# Recognizing a mixed nonpolar and charged surface on a RelE/ParE toxin

A site that mixes hydrocarbon with charge poses two problems at once. A binder must cover the nonpolar side chains closely enough to displace water, without leaving the neighboring charges stranded. The site in this case spanned helices and strands of a type II toxin-antitoxin system RelE/ParE family toxin from Xanthobacter, and the binder was a 125-residue nanobody. All structures and outcomes described here were computed, and none was checked by experiment.

Target sequence: MRIVFRARALRHLREIEHYIGQDNPKAAAKVIVRLETAINILADHPFSAPAGTVAGTRQLTLPGSPYLVVYRVVGEEITILAVLHASRRIRS

Starting nanobody: QVQLVESGGGSVQAGGSLRLSCAASGSTSGVRLMGWFRQAPGKEREGVAALLTGFGYPYYANSVKGRFTVSLDNAKNTVYLQMNSLKPEDTALYYCAAGNNYAIENIPESNYDYWGQGTQVTVSA

Predicted structure:
Amino acid sequence: MRIVFRARALRHLREIEHYIGQDNPKAAAKVIVRLETAINILADHPFSAPAGTVAGTRQLTLPGSPYLVVYRVVGEEITILAVLHASRRIRS
Amino acid sequence: QVQLVESGGGSVQAGGSLRLSCAASGSTSGVRLMGWFRQAPGKEREGVAALLTGFGYPYYANSVKGRFTVSLDNAKNTVYLQMNSLKPEDTALYYCAAGNNYAIENIPESNYDYWGQGTQVTVSA
Repeated sequence: MRIVFRARALRHLREIEHYIGQDNPKAAAKVIVRLETAINILADHPFSAPAGTVAGTRQLTLPGSPYLVVYRVVGEEITILAVLHASRRIRS
Repeated sequence: QVQLVESGGGSVQAGGSLRLSCAASGSTSGVRLMGWFRQAPGKEREGVAALLTGFGYPYYANSVKGRFTVSLDNAKNTVYLQMNSLKPEDTALYYCAAGNNYAIENIPESNYDYWGQGTQVTVSA
């Protein structure tokens, strides 16, 4: 499956890295690698995550991490819509 | 402290193909964005193609979409630019560049911290 990003999701990745990296650059790098790994796994397992709160979306949570990936599967494309801190998804 | 070395440039007739290579070395673990830029004589340098290396996610300038393909060989830390259906207006000095961010859209130069010295591509009519 092909992975495509909304601009918002790319901004979220940059914001997460910057936010954590202000205090702990190594922790930021580890969180980003885990997010990258999880997103890349979706190419092989597009329906492994449960449905999200918005119709037509799915939410992939990372074990041991407060982050989640919101995405949609349409045809042979996986669109990454957002990458959120679990506490922030209440606001969206 | 990332070093970038381009290769694969040369002369080709219109309609031909070339494959450029960009080998990255040094402290590459933080590099998340790699791109190709080009500068024709008397023109500003422009973004051609870019890749989010962690995802294999590409972005192309409209002028090359469908003709050029960017790709990555993680084992070699090498990014490629496959250029097909070359036109005389593709003649330029081609630069490889790398950055530590995710801002791939429109391939802005300000997002790239490391630059190669360039490799010449000449397309004759």

Residues are numbered sequentially along each chain, not by an antibody convention. The target's helices presented nonpolar L10, L13, I32 and I39 among R11, R14, E17, E36 and N40, with V4 and F5 on a strand. The nanobody met them with R32 from CDR1, L52, G54, F55 and Y57 from CDR2, and Y102 and A103 from CDR3. Each trial made one substitution in the current lead, initially the starting design.

## Trial 1: G54K

The nanobody's G54, in CDR2, made a backbone hydrogen bond to target N40. Its replacement with lysine was predicted to boost binding, and the variant became the current lead.

K54 kept the hydrogen bond and lay against target E36, while the nanobody's R32 gained a salt bridge to that same glutamate. The benefit probably came from added contact and a more positive environment around E36, although the lysine formed no salt bridge itself.

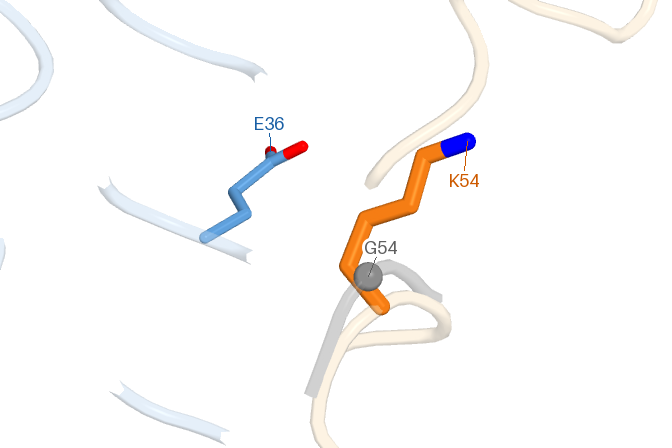
G54K is shown beside target E36, with the old side chain gray, the new one orange and target residues blue, as in all the close-ups. Only one of the repeated predictions is pictured each time, with dashes for its possible hydrogen bonds; a bond that most other predictions lack is treated as absent in the text.

## Trial 2: A103L

In CDR3, A103 only grazed target R14. Leucine here was superior by the score, and it joined K54 in the current lead.

L103 rested against target L10, R11 and R14. Arginine has a hydrocarbon stem beneath its charged tip, so the larger side chain plausibly covered nonpolar surface on all of these residues that alanine could not reach.

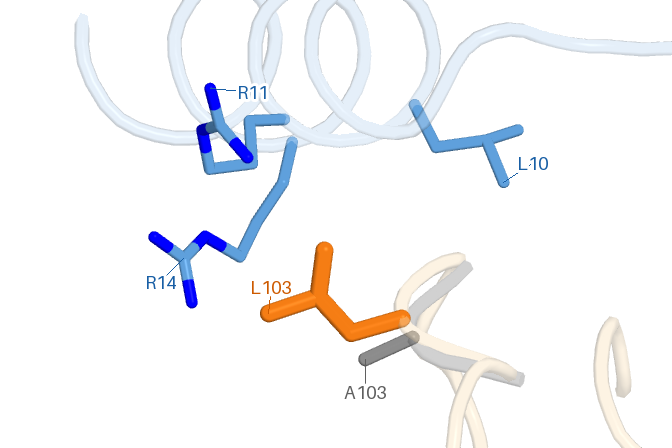
A103L is shown with target L10, R11 and R14.

## Trial 3: F55D

The ring of F55 in CDR2 lay against target F5, L13, E36, I39 and N40. Aspartate in its place was strongly disfavored by the calculation, and F55 was retained.

The variant had no reliable binding pose. A short carboxylate would leave the nonpolar residues uncovered and bring negative charge close to E36, both likely penalties.

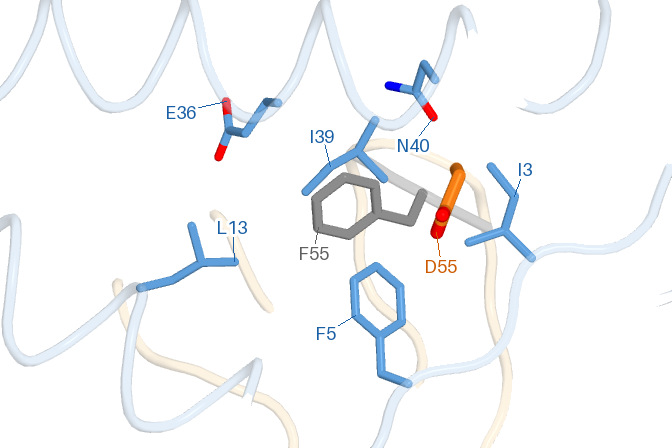
F55D, overlaid on the lead's pose, is shown with target I3, F5, L13, E36, I39 and N40.

## Trial 4: L52N

L52 of CDR2 made a nonpolar contact with target L10. The substitution to asparagine was expected to reduce affinity greatly and was not kept.

The nanobody could no longer be placed with confidence. Asparagine approaches leucine in size, but its amide needs hydrogen-bond partners that a leucine side chain on the target cannot supply.

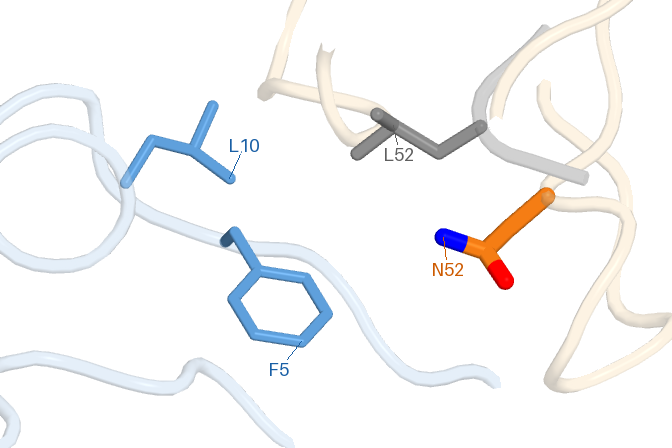
L52N is shown with target F5 and L10.

## Trial 5: Y57R

Y57, also in CDR2, covered V4 and F5 on the target's strand. With arginine there, the design was far inferior by the score, so the tyrosine stayed.

No dependable pose emerged. A flexible, charged chain was presumably a poor substitute for a broad ring against these nonpolar residues.

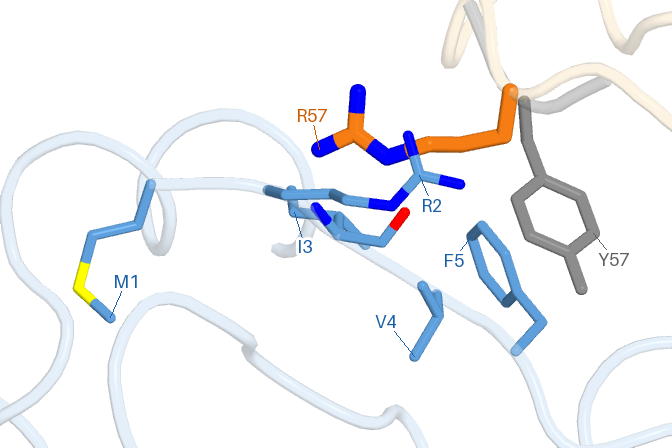
Y57R, overlaid on the lead's pose, is shown with target M1, R2, I3, V4 and F5.

## Trial 6: Y102H

Y102 in CDR3 contacted target L10, L13 and R14 and formed a hydrogen bond with E36. Histidine was predicted to diminish binding sharply, leaving the current lead unchanged.

The arrangement of the complex became uncertain. Although aromatic and able to donate a hydrogen bond, histidine is shorter and more polar, and it probably could not cover the leucines while reaching E36.

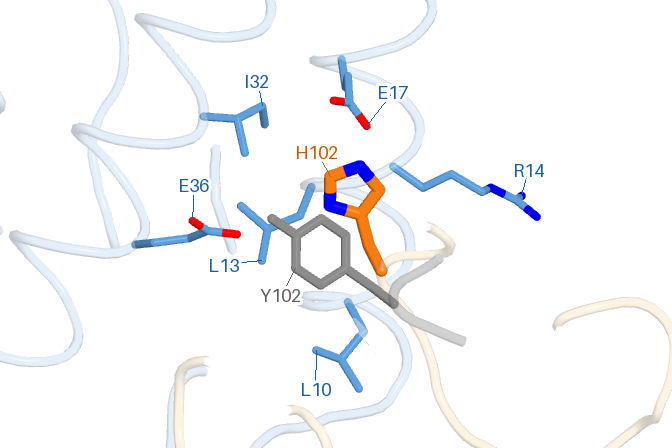
Y102H, overlaid on the lead's pose, is shown with target L10, L13, R14, E17, I32 and E36.

## Trial 7: F55H

Histidine next replaced the nanobody's F55, whose partners included target F5, L13 and I39. The calculation heavily disfavored this variant, and it was set aside.

The nanobody adopted a different pose, with H55 against target E17 and A29. A smaller, more polar ring was apparently insufficient to hold the loop at its original site.

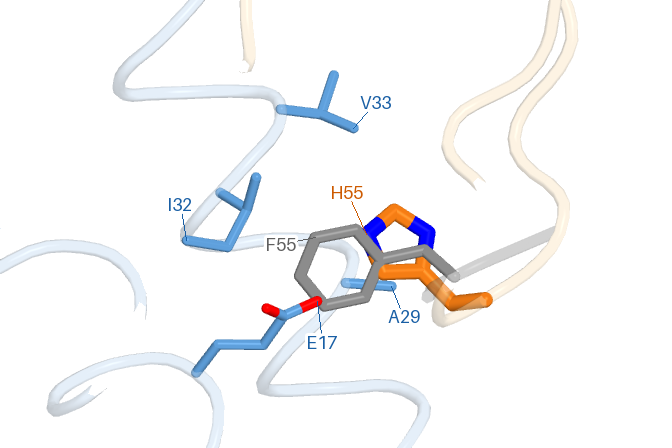
F55H is shown with target E17, A29, I32 and V33, with the lead overlaid on the variant's pose.

## Trial 8: I104F

I104 of CDR3 made only marginal contact with target L10. Phenylalanine was expected to reduce affinity substantially, so isoleucine was kept.

The model gave no trustworthy pose, and the loss of so light a contact does not explain the result. The ring may have crowded the interface or altered the shape of CDR3.

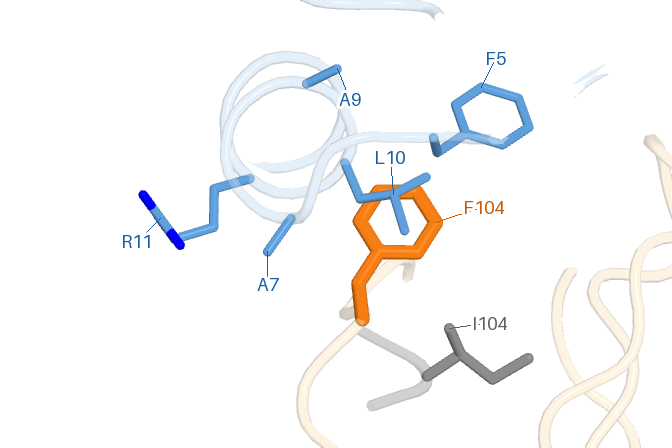
I104F, overlaid on the lead's pose, is shown with target F5, A7, A9, L10 and R11.

## Trial 9: K54G

The nanobody's K54, which touched target E36 and hydrogen-bonded to N40 through its backbone, was returned to glycine with L103 now present. The reversion was inferior by the score, and lysine remained.

G54 preserved the bond to N40 but lost the contact with E36. This agreed with the first trial and suggested that the lysine side chain still contributed alongside L103.

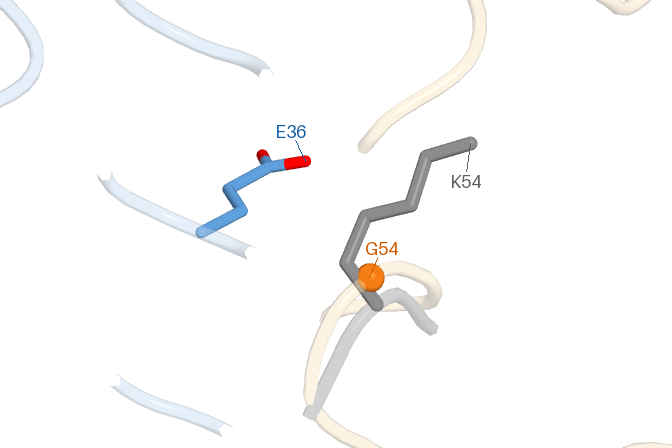
K54G is shown with target E36.

## Trial 10: Y102L

Leucine was tried in place of the nanobody's Y102, which spanned target L10, L13, R14 and E36. A large reduction in affinity was expected, and the substitution was not adopted.

L102 touched only L13 and could not hydrogen-bond to E36. Elsewhere, the nanobody's L52, F55 and L103 lost contact with target L10, L13 and R11, respectively. The tyrosine therefore seemed to help seat both CDR2 and CDR3.

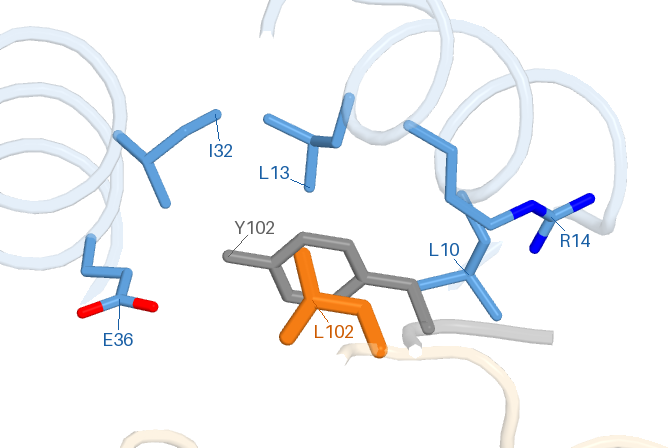
Y102L is shown with target L10, L13, R14, I32 and E36.

## Trial 11: K54R

Arginine replaced the nanobody's K54, the residue beside target E36 and N40. The two designs were about equal by the score, and the current lead kept its lysine.

R54 preserved both interactions and added a salt bridge with E36. That bridge may have added little because the nanobody's R32 already paired with E36, or because the cost of shedding water offset it.

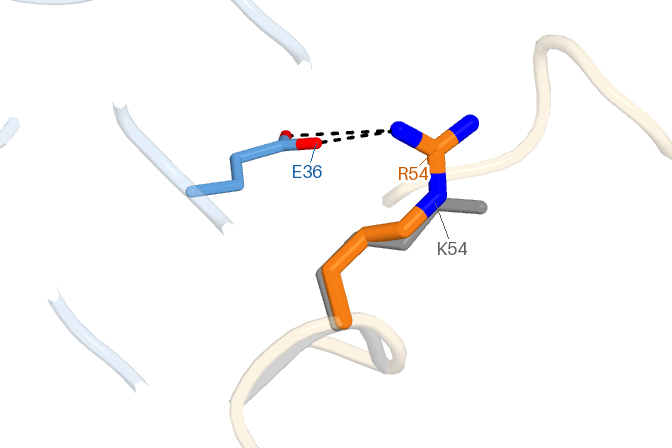
K54R is shown with target E36.

## Trial 12: N101Q

N101 in CDR3 just brushed target R14. Lengthening it to glutamine was predicted to diminish binding severely, and asparagine was retained.

Q101 had no persistent contact with the target, and the nanobody's F55 lost touch with target L13. These small changes hardly account for the size of the effect. Asparagine may have supported the loop's conformation in a way that glutamine could not.

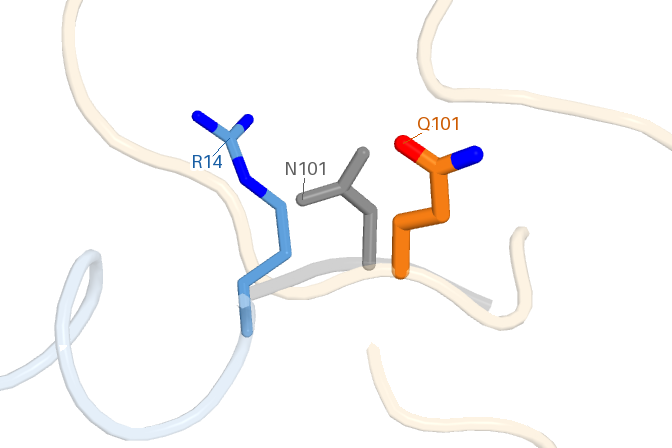
N101Q is shown with target R14.

## Trial 13: L52G

Glycine removed the nanobody's L52 side chain, which had rested on target L10. The result was far inferior by the score and was discarded.

No pose could be assigned with confidence. Taken with L52N, this suggested a need for nonpolar bulk here, though glycine may also have loosened the loop.

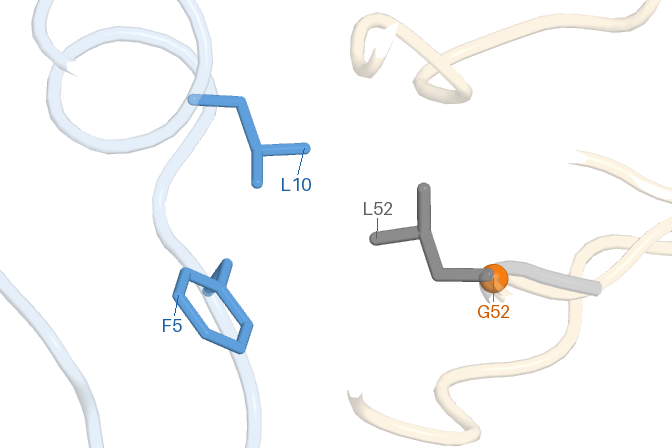
L52G is shown with target F5 and L10.

## Trial 14: F55M

Methionine was substituted for the nanobody's F55, amid target F5, L13, E36, I39 and N40. It was expected to reduce affinity considerably, so the current lead stood.

In a shifted pose, M55 met target E17, A28, A29 and I32, and the nanobody's Y102 also picked up I32. Hydrophobicity alone seemed insufficient, perhaps because a flexible chain could not reproduce the ring's flat face.

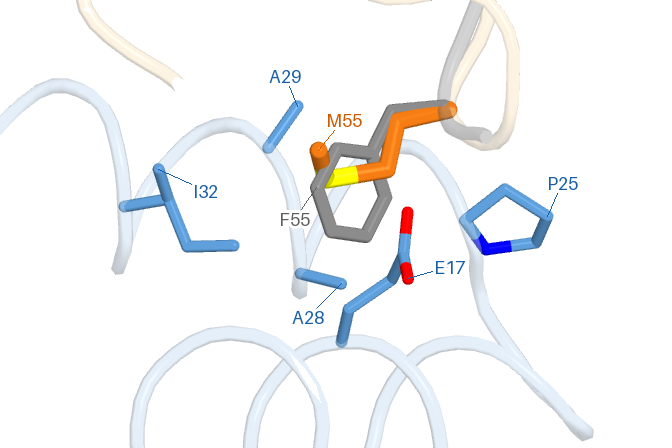
F55M is shown with target E17, P25, A28, A29 and I32, with the lead overlaid on the variant's pose.

## Trial 15: R32I

R32 in the nanobody's CDR1 formed salt bridges with target E17 and E36. Isoleucine was strongly disfavored by the calculation and was not carried forward.

The variant lacked a credible pose. A short, neutral side chain cannot pair with either glutamate, so the approaching nanobody probably left their charges poorly compensated.

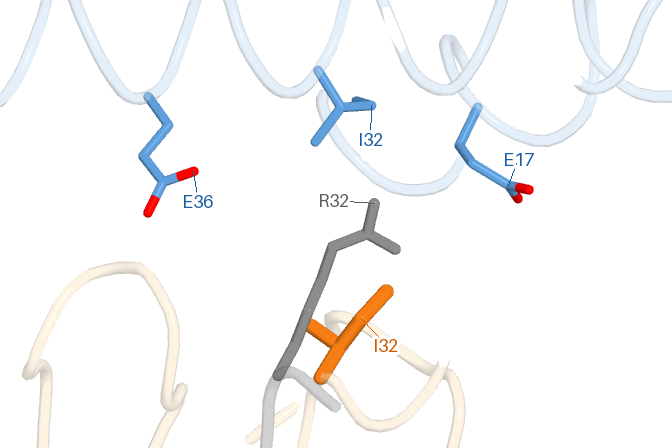
R32I is shown with target E17, I32 and E36.

## Trial 16: F55Y

Tyrosine added a hydroxyl to the nanobody's F55 ring, which sat against target F5, L13 and I39, among others. The prediction was for greatly diminished binding, and phenylalanine stayed.

The complex had no well-defined pose. There may have been no room for the hydroxyl, or no partner for it once buried.

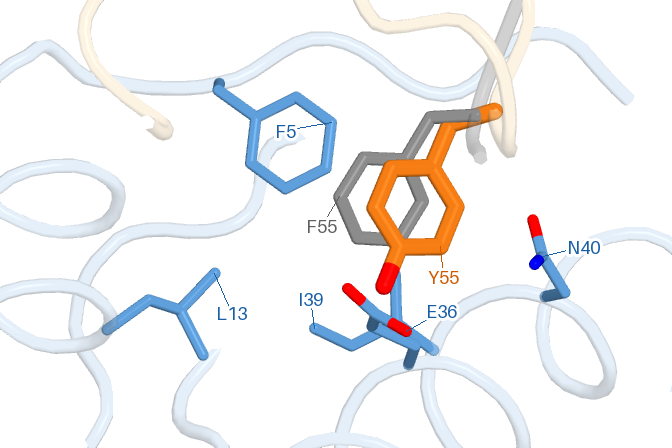
F55Y, overlaid on the lead's pose, is shown with target F5, L13, E36, I39 and N40.

## Trial 17: F55V

Valine was tried at the nanobody's F55, which reached both the target's strand at F5 and its helices at L13 and I39. By the score it was much inferior to the current lead, which was retained.

Its placement on the target was unresolved. Valine is nonpolar but was probably too short to span these residues.

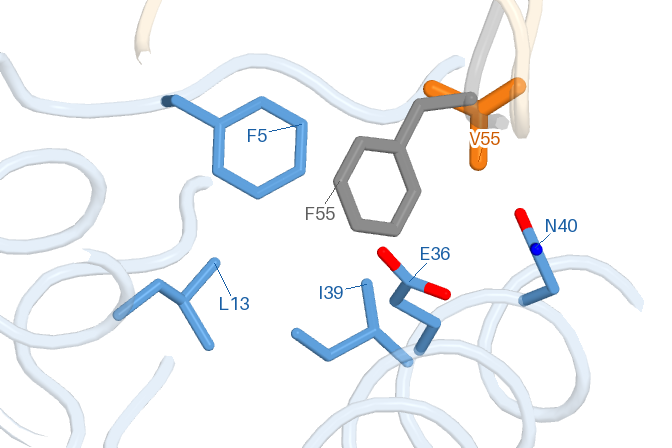
F55V, overlaid on the lead's pose, is shown with target F5, L13, E36, I39 and N40.

## Trial 18: Y102N

Asparagine replaced the nanobody's Y102, the partner of target L10, L13, R14 and E36. The calculation disfavored it by a wide margin, and tyrosine was kept.

No convincing pose was found. Like histidine and leucine, asparagine presumably could not combine broad nonpolar contact with a hydrogen bond at tyrosine's reach.

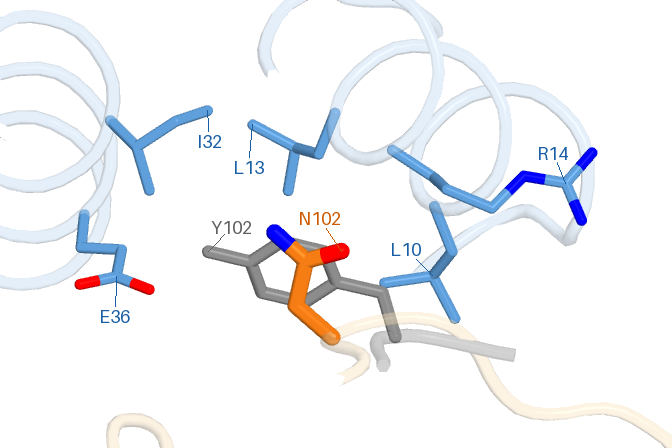
Y102N, overlaid on the lead's pose, is shown with target L10, L13, R14, I32 and E36.

## The resulting design

The best design carried G54K and A103L. It was far superior to the starting nanobody by the score, although its interface was predicted with only moderate confidence.

Final sequence: QVQLVESGGGSVQAGGSLRLSCAASGSTSGVRLMGWFRQAPGKEREGVAALLTKFGYPYYANSVKGRFTVSLDNAKNTVYLQMNSLKPEDTALYYCAAGNNYLIENIPESNYDYWGQGTQVTVSA

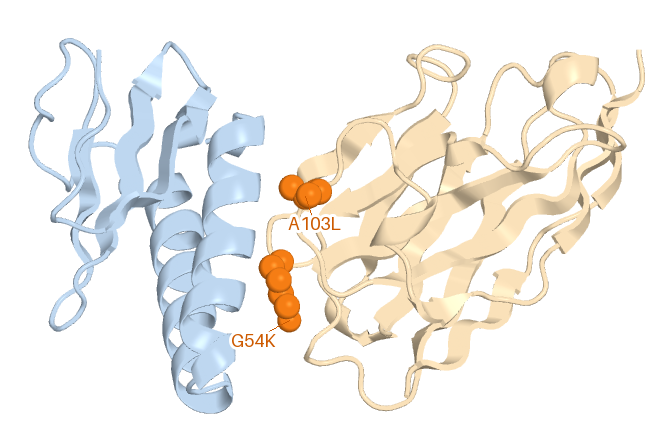
The final complex is shown with the target pale blue, the nanobody pale orange and the side chains that differ from the start as orange spheres.

## What this target asks of a binder

The predictions favored a closely fitted nonpolar core. The nanobody needed phenylalanine at 55 against target F5, L13 and I39, and tyrosine at 102 to cover L10, L13 and R14 while hydrogen-bonding to E36. Beside them, the calculations preferred leucine at 52 against target L10 and tyrosine at 57 over V4 and F5.

Around that core, they favored arginine at nanobody position 32 to pair with target E17 and E36, and a long, positive side chain at 54, where lysine and arginine served about equally. Leucine at 103 extended the coverage across target L10 and the stems of R11 and R14.

Both predicted gains came from enlarging a small residue while preserving existing interactions. The calculations argued against shrinking the core residues, making them more polar or removing the charge at 32. Light contact did not guarantee room for growth either, since both N101Q and I104F were strongly disfavored.